# Mutations in a minibinder against a DUF6883 domain-containing protein

The target was a DUF6883 domain-containing protein from *Caulobacter*.

Target sequence: MKLPGGESVQIDPRKLVDYALSPTHPVGKHKARLFASRLGLTQADAPALEAALRIAAASQDATLIKSDAWGQRWQIDFMFQFGALSAMITSGWIVPADGSAVRLTSVFIARDPG

Starting minibinder sequence: SEFEEFLEDLKESEYREVGEFLSEVMEQFKRGESSAEELRESFRNFVESSRYREQVEWFVDELEEMLDDFFDEIERERQ

Structure prediction before any mutation:
Amino acid sequence: MKLPGGESVQIDPRKLVDYALSPTHPVGKHKARLFASRLGLTQADAPALEAALRIAAASQDATLIKSDAWGQRWQIDFMFQFGALSAMITSGWIVPADGSAVRLTSVFIARDPG
Amino acid sequence: SEFEEFLEDLKESEYREVGEFLSEVMEQFKRGESSAEELRESFRNFVESSRYREQVEWFVDELEEMLDDFFDEIERERQ
Repeated sequence: MKLPGGESVQIDPRKLVDYALSPTHPVGKHKARLFASRLGLTQADAPALEAALRIAAASQDATLIKSDAWGQRWQIDFMFQFGALSAMITSGWIVPADGSAVRLTSVFIARDPG
Repeated sequence: SEFEEFLEDLKESEYREVGEFLSEVMEQFKRGESSAEELRESFRNFVESSRYREQVEWFVDELEEMLDDFFDEIERERQ
């Protein structure tokens, strides 16, 4: 099953640079440390992560997590390779009930399944 | 919990007002004073009306997801 509208998603670059990849954001720093340690990926590399997220949204299988009056919450897990390193990425997406464009809600290094 | 730890980080940062509001939402839910849907709407209205709205730190979307996960966890414990 594919993310509805996944071929034309919105990704705010600030969500990557100023949050998920930010070593100084009070909450995002915990995500940023894992991106750096698992992939060597930092704020300067945000465009590479954004490109991978757009490709994943358009092509990967997605899981519907929840549907309510505000819209649909979807999750896409995908393997991301950056240089010689790779890690599983979890990304969250919202399909708004008001018909506005699908947008990225969250992105982080997936927990190891063991 | 991980969410409670994140709230403490928020309260010690420039996002203190958001952290305080979320803490109150959590307490109201634990006390059974409001439904998850009412509290999620309340949080969304707070963020849209707060001085942080224009900063658009997209961590707000993720905080909504974490709040939903927290609500689901508490509902499971209640049976």

All structures and binding effects described here came from computation rather than measurement.

## Aspartate 69 to glutamate

Against the starting design, the first baseline, mutating aspartate 69 to glutamate gave a predicted tie on binding. Asp69, in the binder's fourth helix, had formed a salt bridge with target Arg73. Glutamate kept the charge, but the mutant could not be placed reliably and was not retained.

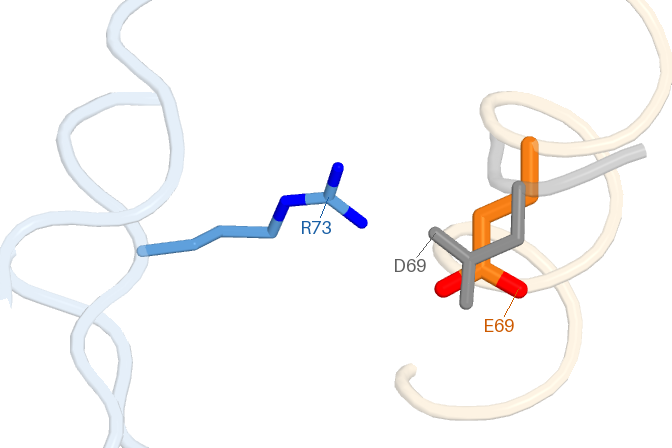
Aspartate 69 to glutamate, with the old side chain in gray, the new one in orange and target Arg73 in blue. Throughout, dashed lines are the polar contacts of just the one model drawn; a bond that most other predictions lack is treated as absent in the text.

## Serine 13 to asparagine

The serine 13 to asparagine mutant looked like a step backward in predicted binding and was dropped. Binder Ser13 had rested against target Pro26 from a loop. A larger amide may have fitted poorly there, although no dependable structure emerged to show this.

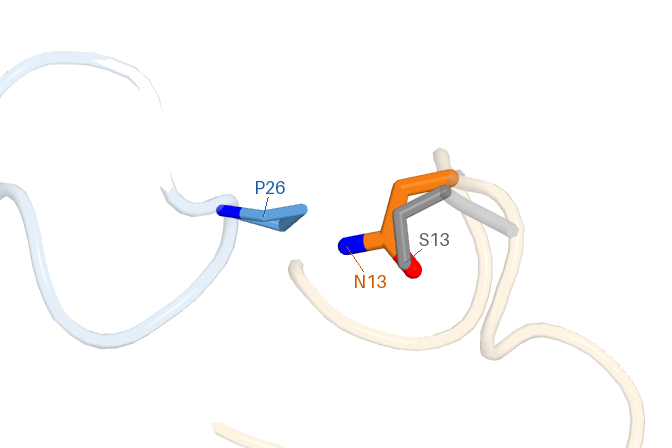
Serine 13 to asparagine, shown with target Pro26.

## Tryptophan 58 to tyrosine

With tryptophan 58 mutated to tyrosine, computed binding outperformed the baseline. In this binder loop, tryptophan had packed against target Lys15, whereas tyrosine also reached target Arg14, Asp18, Tyr19 and His25. The smaller, hydroxyl-bearing ring probably settled more fully into this polar patch. The mutant became the baseline.

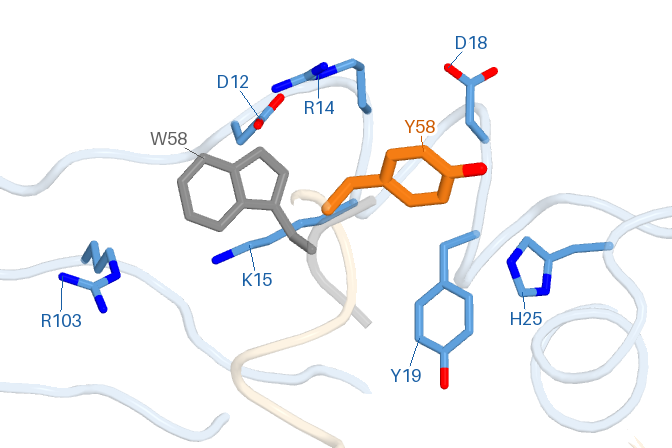
Tryptophan 58 to tyrosine, with target residues including Arg14, Lys15, Asp18, Tyr19 and His25.

## Aspartate 72 to glutamate

With aspartate 72 changed to glutamate, the design was expected to bind much as before. The salt bridge from the binder's fourth helix to target Lys66 faded to a marginal contact, suggesting that this pairing contributed little. The baseline stood.

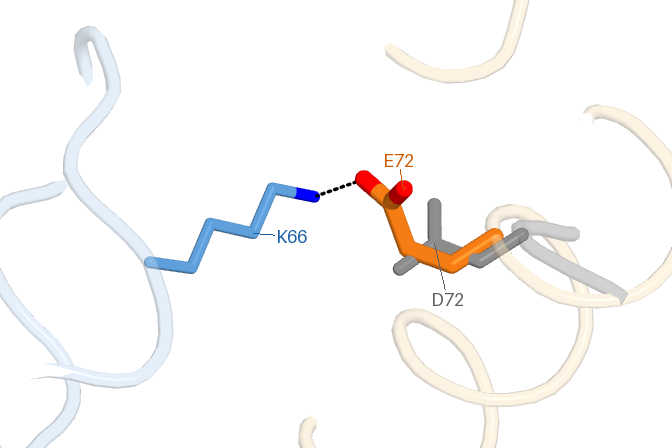
Aspartate 72 to glutamate, shown with target Lys66.

## Arginine 44 to valine

Mutating arginine 44 to valine lost to the baseline on predicted binding. Arg44, in the binder's third helix, had lain against target Trp70. Valine, probably too short to reach the indole, made no lasting target contact, and binder Tyr58 also lost its packing against target Lys15. The mutation was discarded.

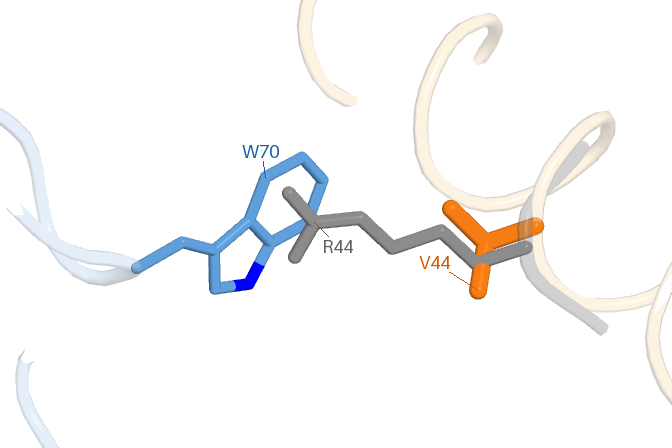
Arginine 44 to valine, shown with target Trp70.

## Glutamate 2 to proline

The glutamate 2 to proline mutant looked neutral in the predictions and was not kept. It removed a salt bridge between the binder's first helix and target Arg111 without supplying another stable contact. That bridge appeared dispensable, and proline is often tolerated at the start of a helix.

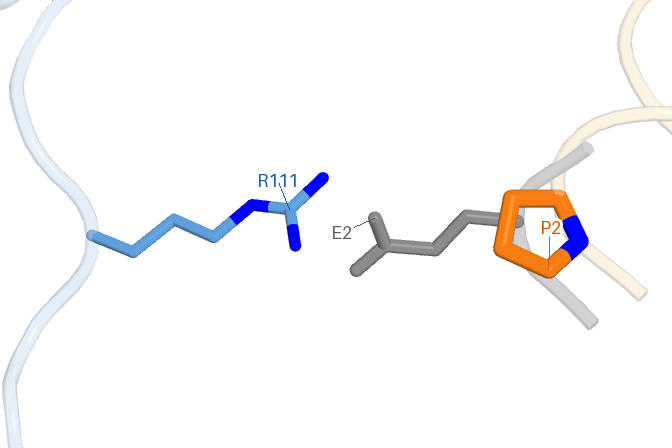
Glutamate 2 to proline, shown with target Arg111.

## Glutamate 62 to phenylalanine

Modelled binding of the glutamate 62 to phenylalanine mutant fell far below the baseline. Glu62, in the binder's fourth helix, had hydrogen-bonded to target Tyr19, packed against target Tyr19 and Ser106, and formed a salt bridge with target Lys31. A phenyl ring could provide neither polar interaction, a plausible reason for the loss. The mutant had no reliable binding orientation and was dropped.

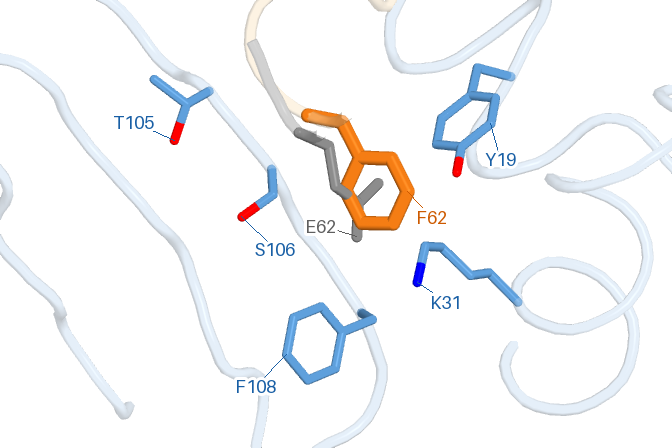
Glutamate 62 to phenylalanine, with target Tyr19, Lys31, Thr105, Ser106 and Phe108.

## Glutamate 37 to arginine

With glutamate 37 mutated to arginine, the binder was predicted to hold the target about as well as before. Glu37, in the binder's third helix, had leaned on target Trp70, while arginine only grazed target Ala69 and Trp70. The position seemed to accept either charge, and the baseline was unchanged.

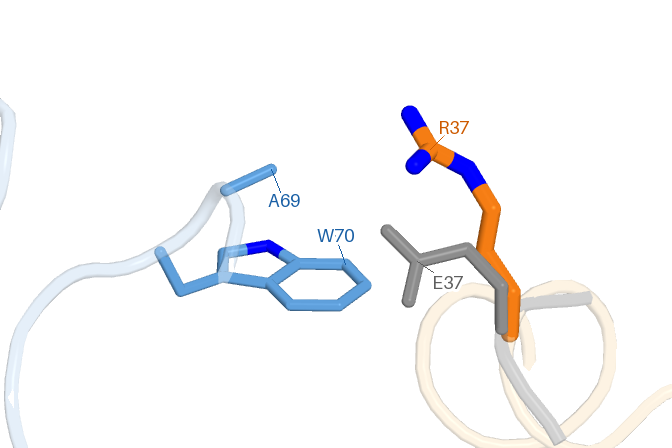
Glutamate 37 to arginine, with target Ala69 and Trp70.

## Glutamate 2 to lysine, tyrosine 15 to asparagine and glutamate 65 to lysine

Together, glutamate 2 to lysine, tyrosine 15 to asparagine and glutamate 65 to lysine lost heavily on predicted binding and were rejected. Binder Glu2 had paired with target Arg111, and binder Tyr15, in a loop, had contacted target Pro26. Glu65, in the binder's fourth helix, had lain along target Arg73 and hydrogen-bonded to target Thr105 and Ser106. Lysines near target arginines may have been repelled, but the complex was too uncertain to interpret, and no single mutation could be blamed.

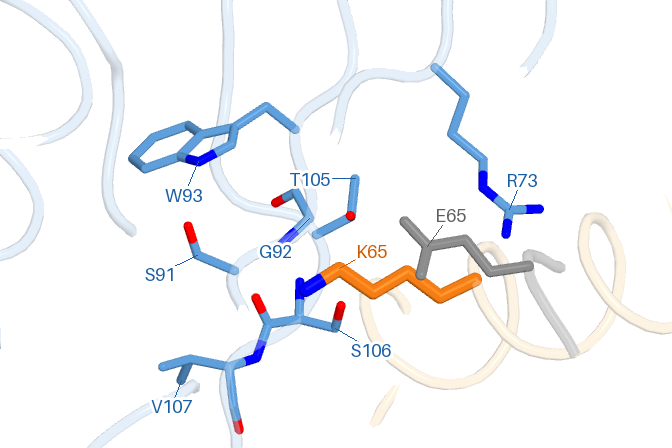
Glutamate 65 to lysine, with the mutant laid onto the baseline's pose near target Arg73, Thr105 and Ser106.

## Glutamate 62 to aspartate

The glutamate 62 to aspartate mutant looked like a large improvement in computed binding and became the baseline. Aspartate preserved the hydrogen bond to target Tyr19, the salt bridge with target Lys31 and the packing against target Tyr19 and Ser106. Elsewhere, binder Phe6 and Asp9 gained packing against target His30 and Pro26, respectively, and binder Tyr58 exchanged its packing against target Lys15 for a backbone hydrogen bond. Binder Arg40 left target Trp70, and a like-charge approach between binder Asp68 and target Asp68 disappeared. The shorter acid may have let the binder seat more favorably while keeping its polar partners.

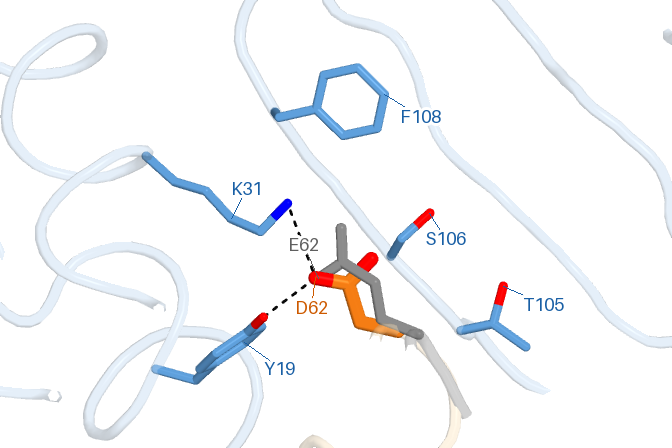
Glutamate 62 to aspartate, with target Tyr19, Lys31, Thr105, Ser106 and Phe108.

## Aspartate 68 to asparagine

The aspartate 68 to asparagine mutant underperformed the baseline in predicted binding and was set aside. Asp68, in the binder's fourth helix, had formed a salt bridge with target Lys66, which the neutral amide merely brushed. Binder Tyr58 also lost its backbone hydrogen bond to target Lys15. Because aspartate and asparagine are similar in size, charge was the likely cause.

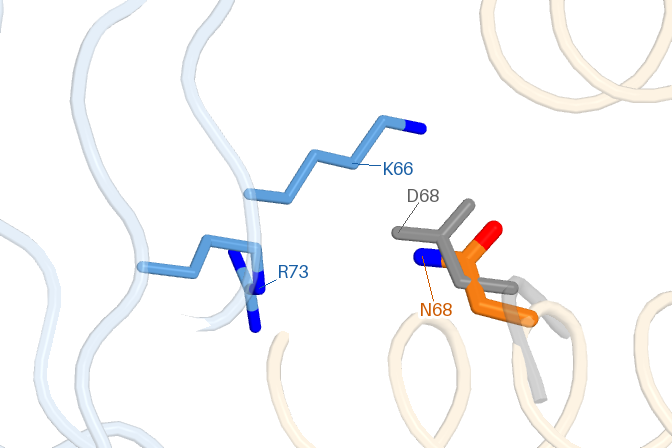
Aspartate 68 to asparagine, with target Lys66 and Arg73.

## Aspartate 62 to tryptophan

With aspartate 62 mutated to tryptophan, the design was expected to bind far less avidly and was not retained. No trustworthy arrangement of the complex emerged. The bulky indole presumably crowded the site and could not replace the carboxylate's bonds to target Tyr19 and Lys31.

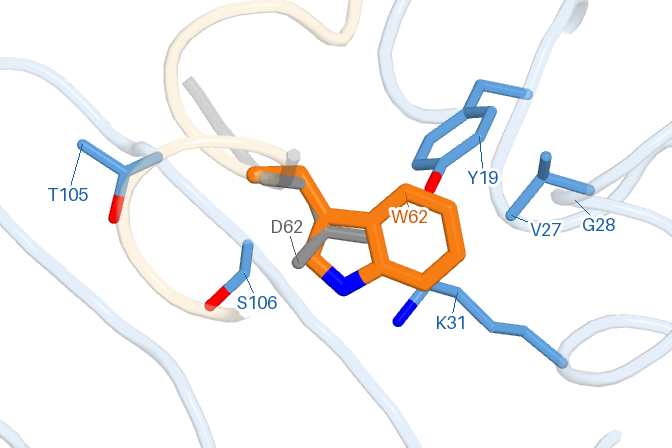
Aspartate 62 to tryptophan, with the mutant laid onto the baseline's pose near target Tyr19, Val27, Lys31 and Ser106.

## Phenylalanine 59 to glutamine

Against the baseline, phenylalanine 59 to glutamine lost by a wide margin on modelled binding. Both side chains packed against target Tyr19 and His25 from a binder loop, and glutamine even added a hydrogen bond to that histidine. However, binder Glu57 lost packing against target Arg14, and binder Tyr58 lost its contacts with target Lys15 and His25. The aromatic ring may have supported the whole loop, and it remained in the baseline.

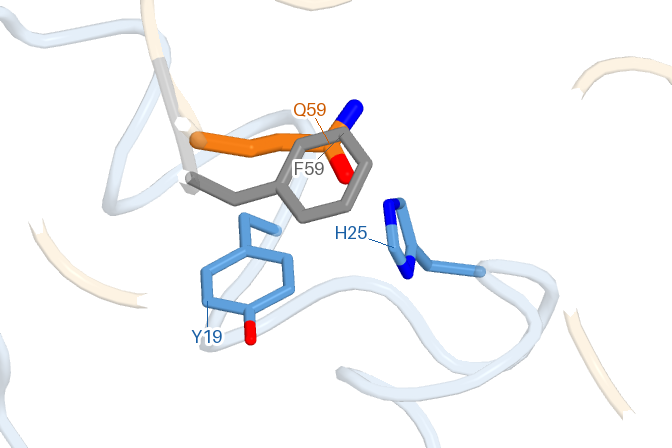
Phenylalanine 59 to glutamine, with target Tyr19 and His25.

## Arginine 44 to histidine

The arginine 44 to histidine mutant looked like an improvement in predicted binding and became the baseline. Histidine touched target Trp70 more lightly than arginine had, but binder Arg40 regained its packing against that indole and no longer sat near the like charge of target Lys66. This rearrangement, not seen with valine, may explain the gain, although binder Asp68 again approached target Asp68.

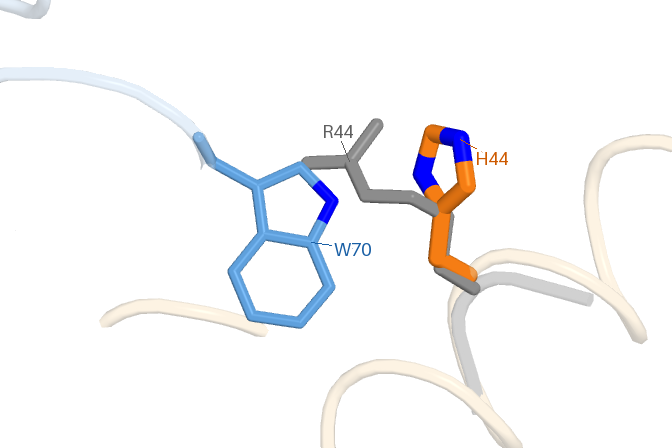
Arginine 44 to histidine, shown with target Trp70.

## Glutamine 28, glutamate 41 and glutamate 54 to arginine

The mutant combining glutamine 28 to arginine, glutamate 41 to arginine and glutamate 54 to arginine surpassed the baseline in computed binding and replaced it. Position 28, in the binder's second helix, had no persistent target contact before or after. Arg41, in its third helix, packed against target Trp70 as glutamate had. In a binder loop, Arg54 made a backbone hydrogen bond to target Arg14, which glutamate had scarcely reached. Binder Glu65 lost its hydrogen bond to target Ser106. None of the mutations was tested alone, so the gain belonged to the set.

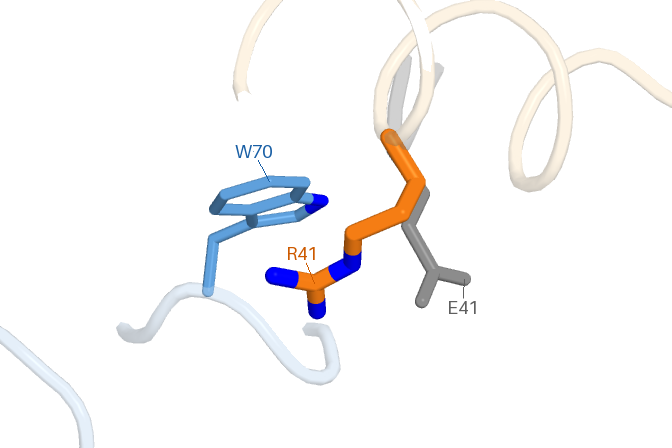
Glutamate 41 to arginine, shown with target Trp70.

## Aspartate 62 to threonine

With aspartate 62 mutated to threonine, the binder was predicted to hold the target far more weakly. Threonine still packed against target Tyr19 and found a hydrogen bond to the backbone of target Thr105, but gave up the polar bonds to target Tyr19 and Lys31. Binder Phe6 also lost its packing against target His30. Small size without a carboxylate therefore seemed insufficient, and aspartate stayed.

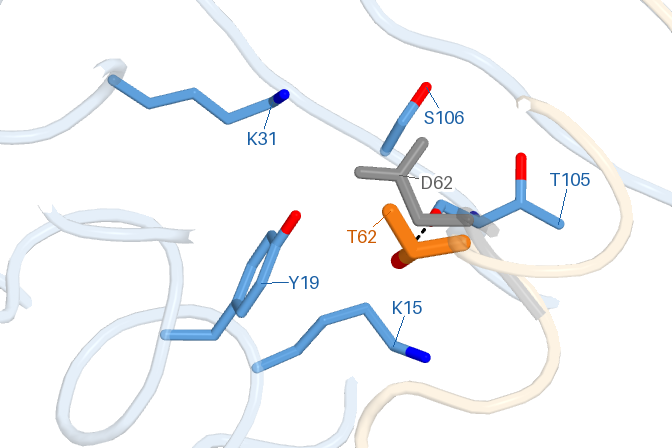
Aspartate 62 to threonine, with target Lys15, Tyr19, Lys31, Thr105 and Ser106.

## Leucine 10 to methionine, aspartate 62 to phenylalanine and glutamate 65 to aspartate

Combining leucine 10 to methionine, aspartate 62 to phenylalanine and glutamate 65 to aspartate lost heavily on predicted binding, leaving the baseline in place. Met10, in the binder's first helix, kept leucine's contact with target Val27. Binder Phe62 lay against target Lys31 and Ser106 without the former polar bonds, while binder Asp65 kept the salt bridge to target Arg73 but no longer reached target Thr105. The earlier phenylalanine mutant made position 62 a likely contributor, though the effects were not separated.

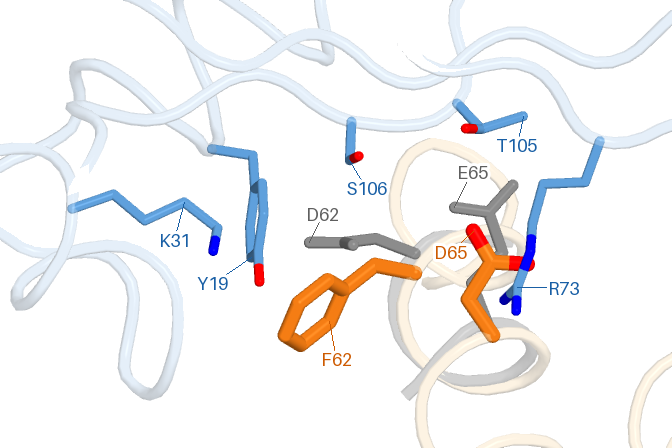
Aspartate 62 to phenylalanine and glutamate 65 to aspartate, with target Tyr19, Lys31, Arg73, Thr105 and Ser106.

## Aspartate 68 to asparagine in the arginine-substituted baseline

In this background, aspartate 68 to asparagine looked like a large step backward in computed binding and was discarded. Binder Asp68 had by now formed salt bridges with target Lys66 and Arg73, both of which asparagine only skimmed. Binder Arg41 also lost its packing against target Trp70. These losses apparently outweighed any relief of repulsion from target Asp68, and the additional bridge at stake may explain the greater penalty than before.

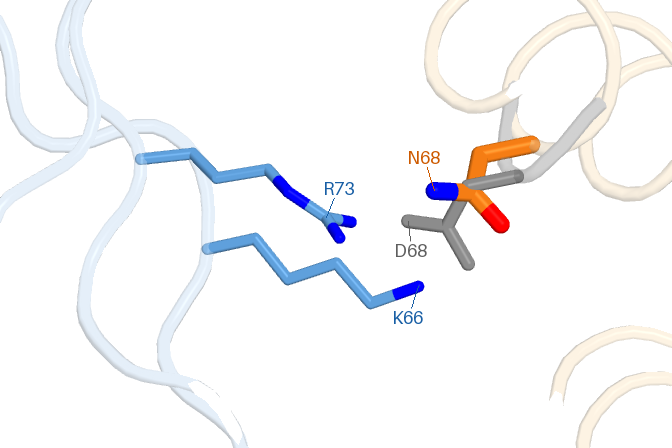
Aspartate 68 to asparagine, shown with target Lys66 and Arg73.

## The resulting design and the target's preferences

The best design carried tryptophan 58 to tyrosine, glutamate 62 to aspartate, arginine 44 to histidine and the arginines at positions 28, 41 and 54. Its interface was modelled with confidence, and its predicted binding far exceeded that of the starting design.

Final sequence: SEFEEFLEDLKESEYREVGEFLSEVMERFKRGESSAEELRRSFHNFVESSRYRRQVEYFVDDLEEMLDDFFDEIERERQ

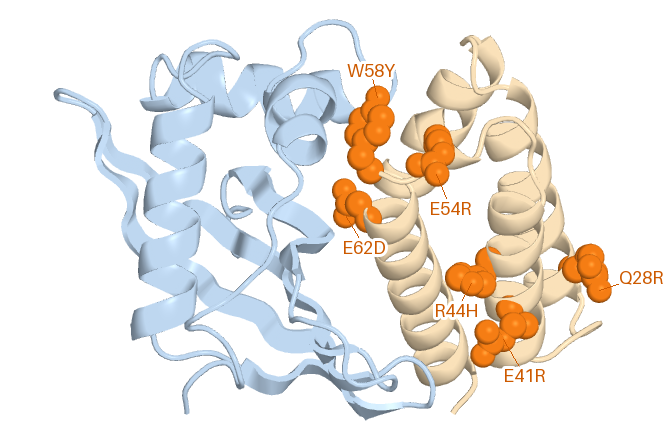
The final complex, with the target in pale blue, the binder in pale orange and side chains differing from the start as orange spheres.

Above all, the predictions favored a short acid at binder position 62, facing target Tyr19 and Lys31. They also favored tyrosine at binder position 58 and phenylalanine at 59, against the surface around target Tyr19, and a negative charge at binder position 68, toward target Lys66 and Arg73. Near target Trp70, histidine was preferred at binder position 44, and serine fared better than asparagine at binder position 13, beside target Pro26. Support for binder Tyr15, Glu65 and the added arginines came only from combined mutations, while positions 2, 37, 69 and 72 tolerated the single changes tried.

The predictions argued against bulky or uncharged residues at binder position 62, a polar amide in place of the ring at 59, valine at 44 and removal of the charge at 68.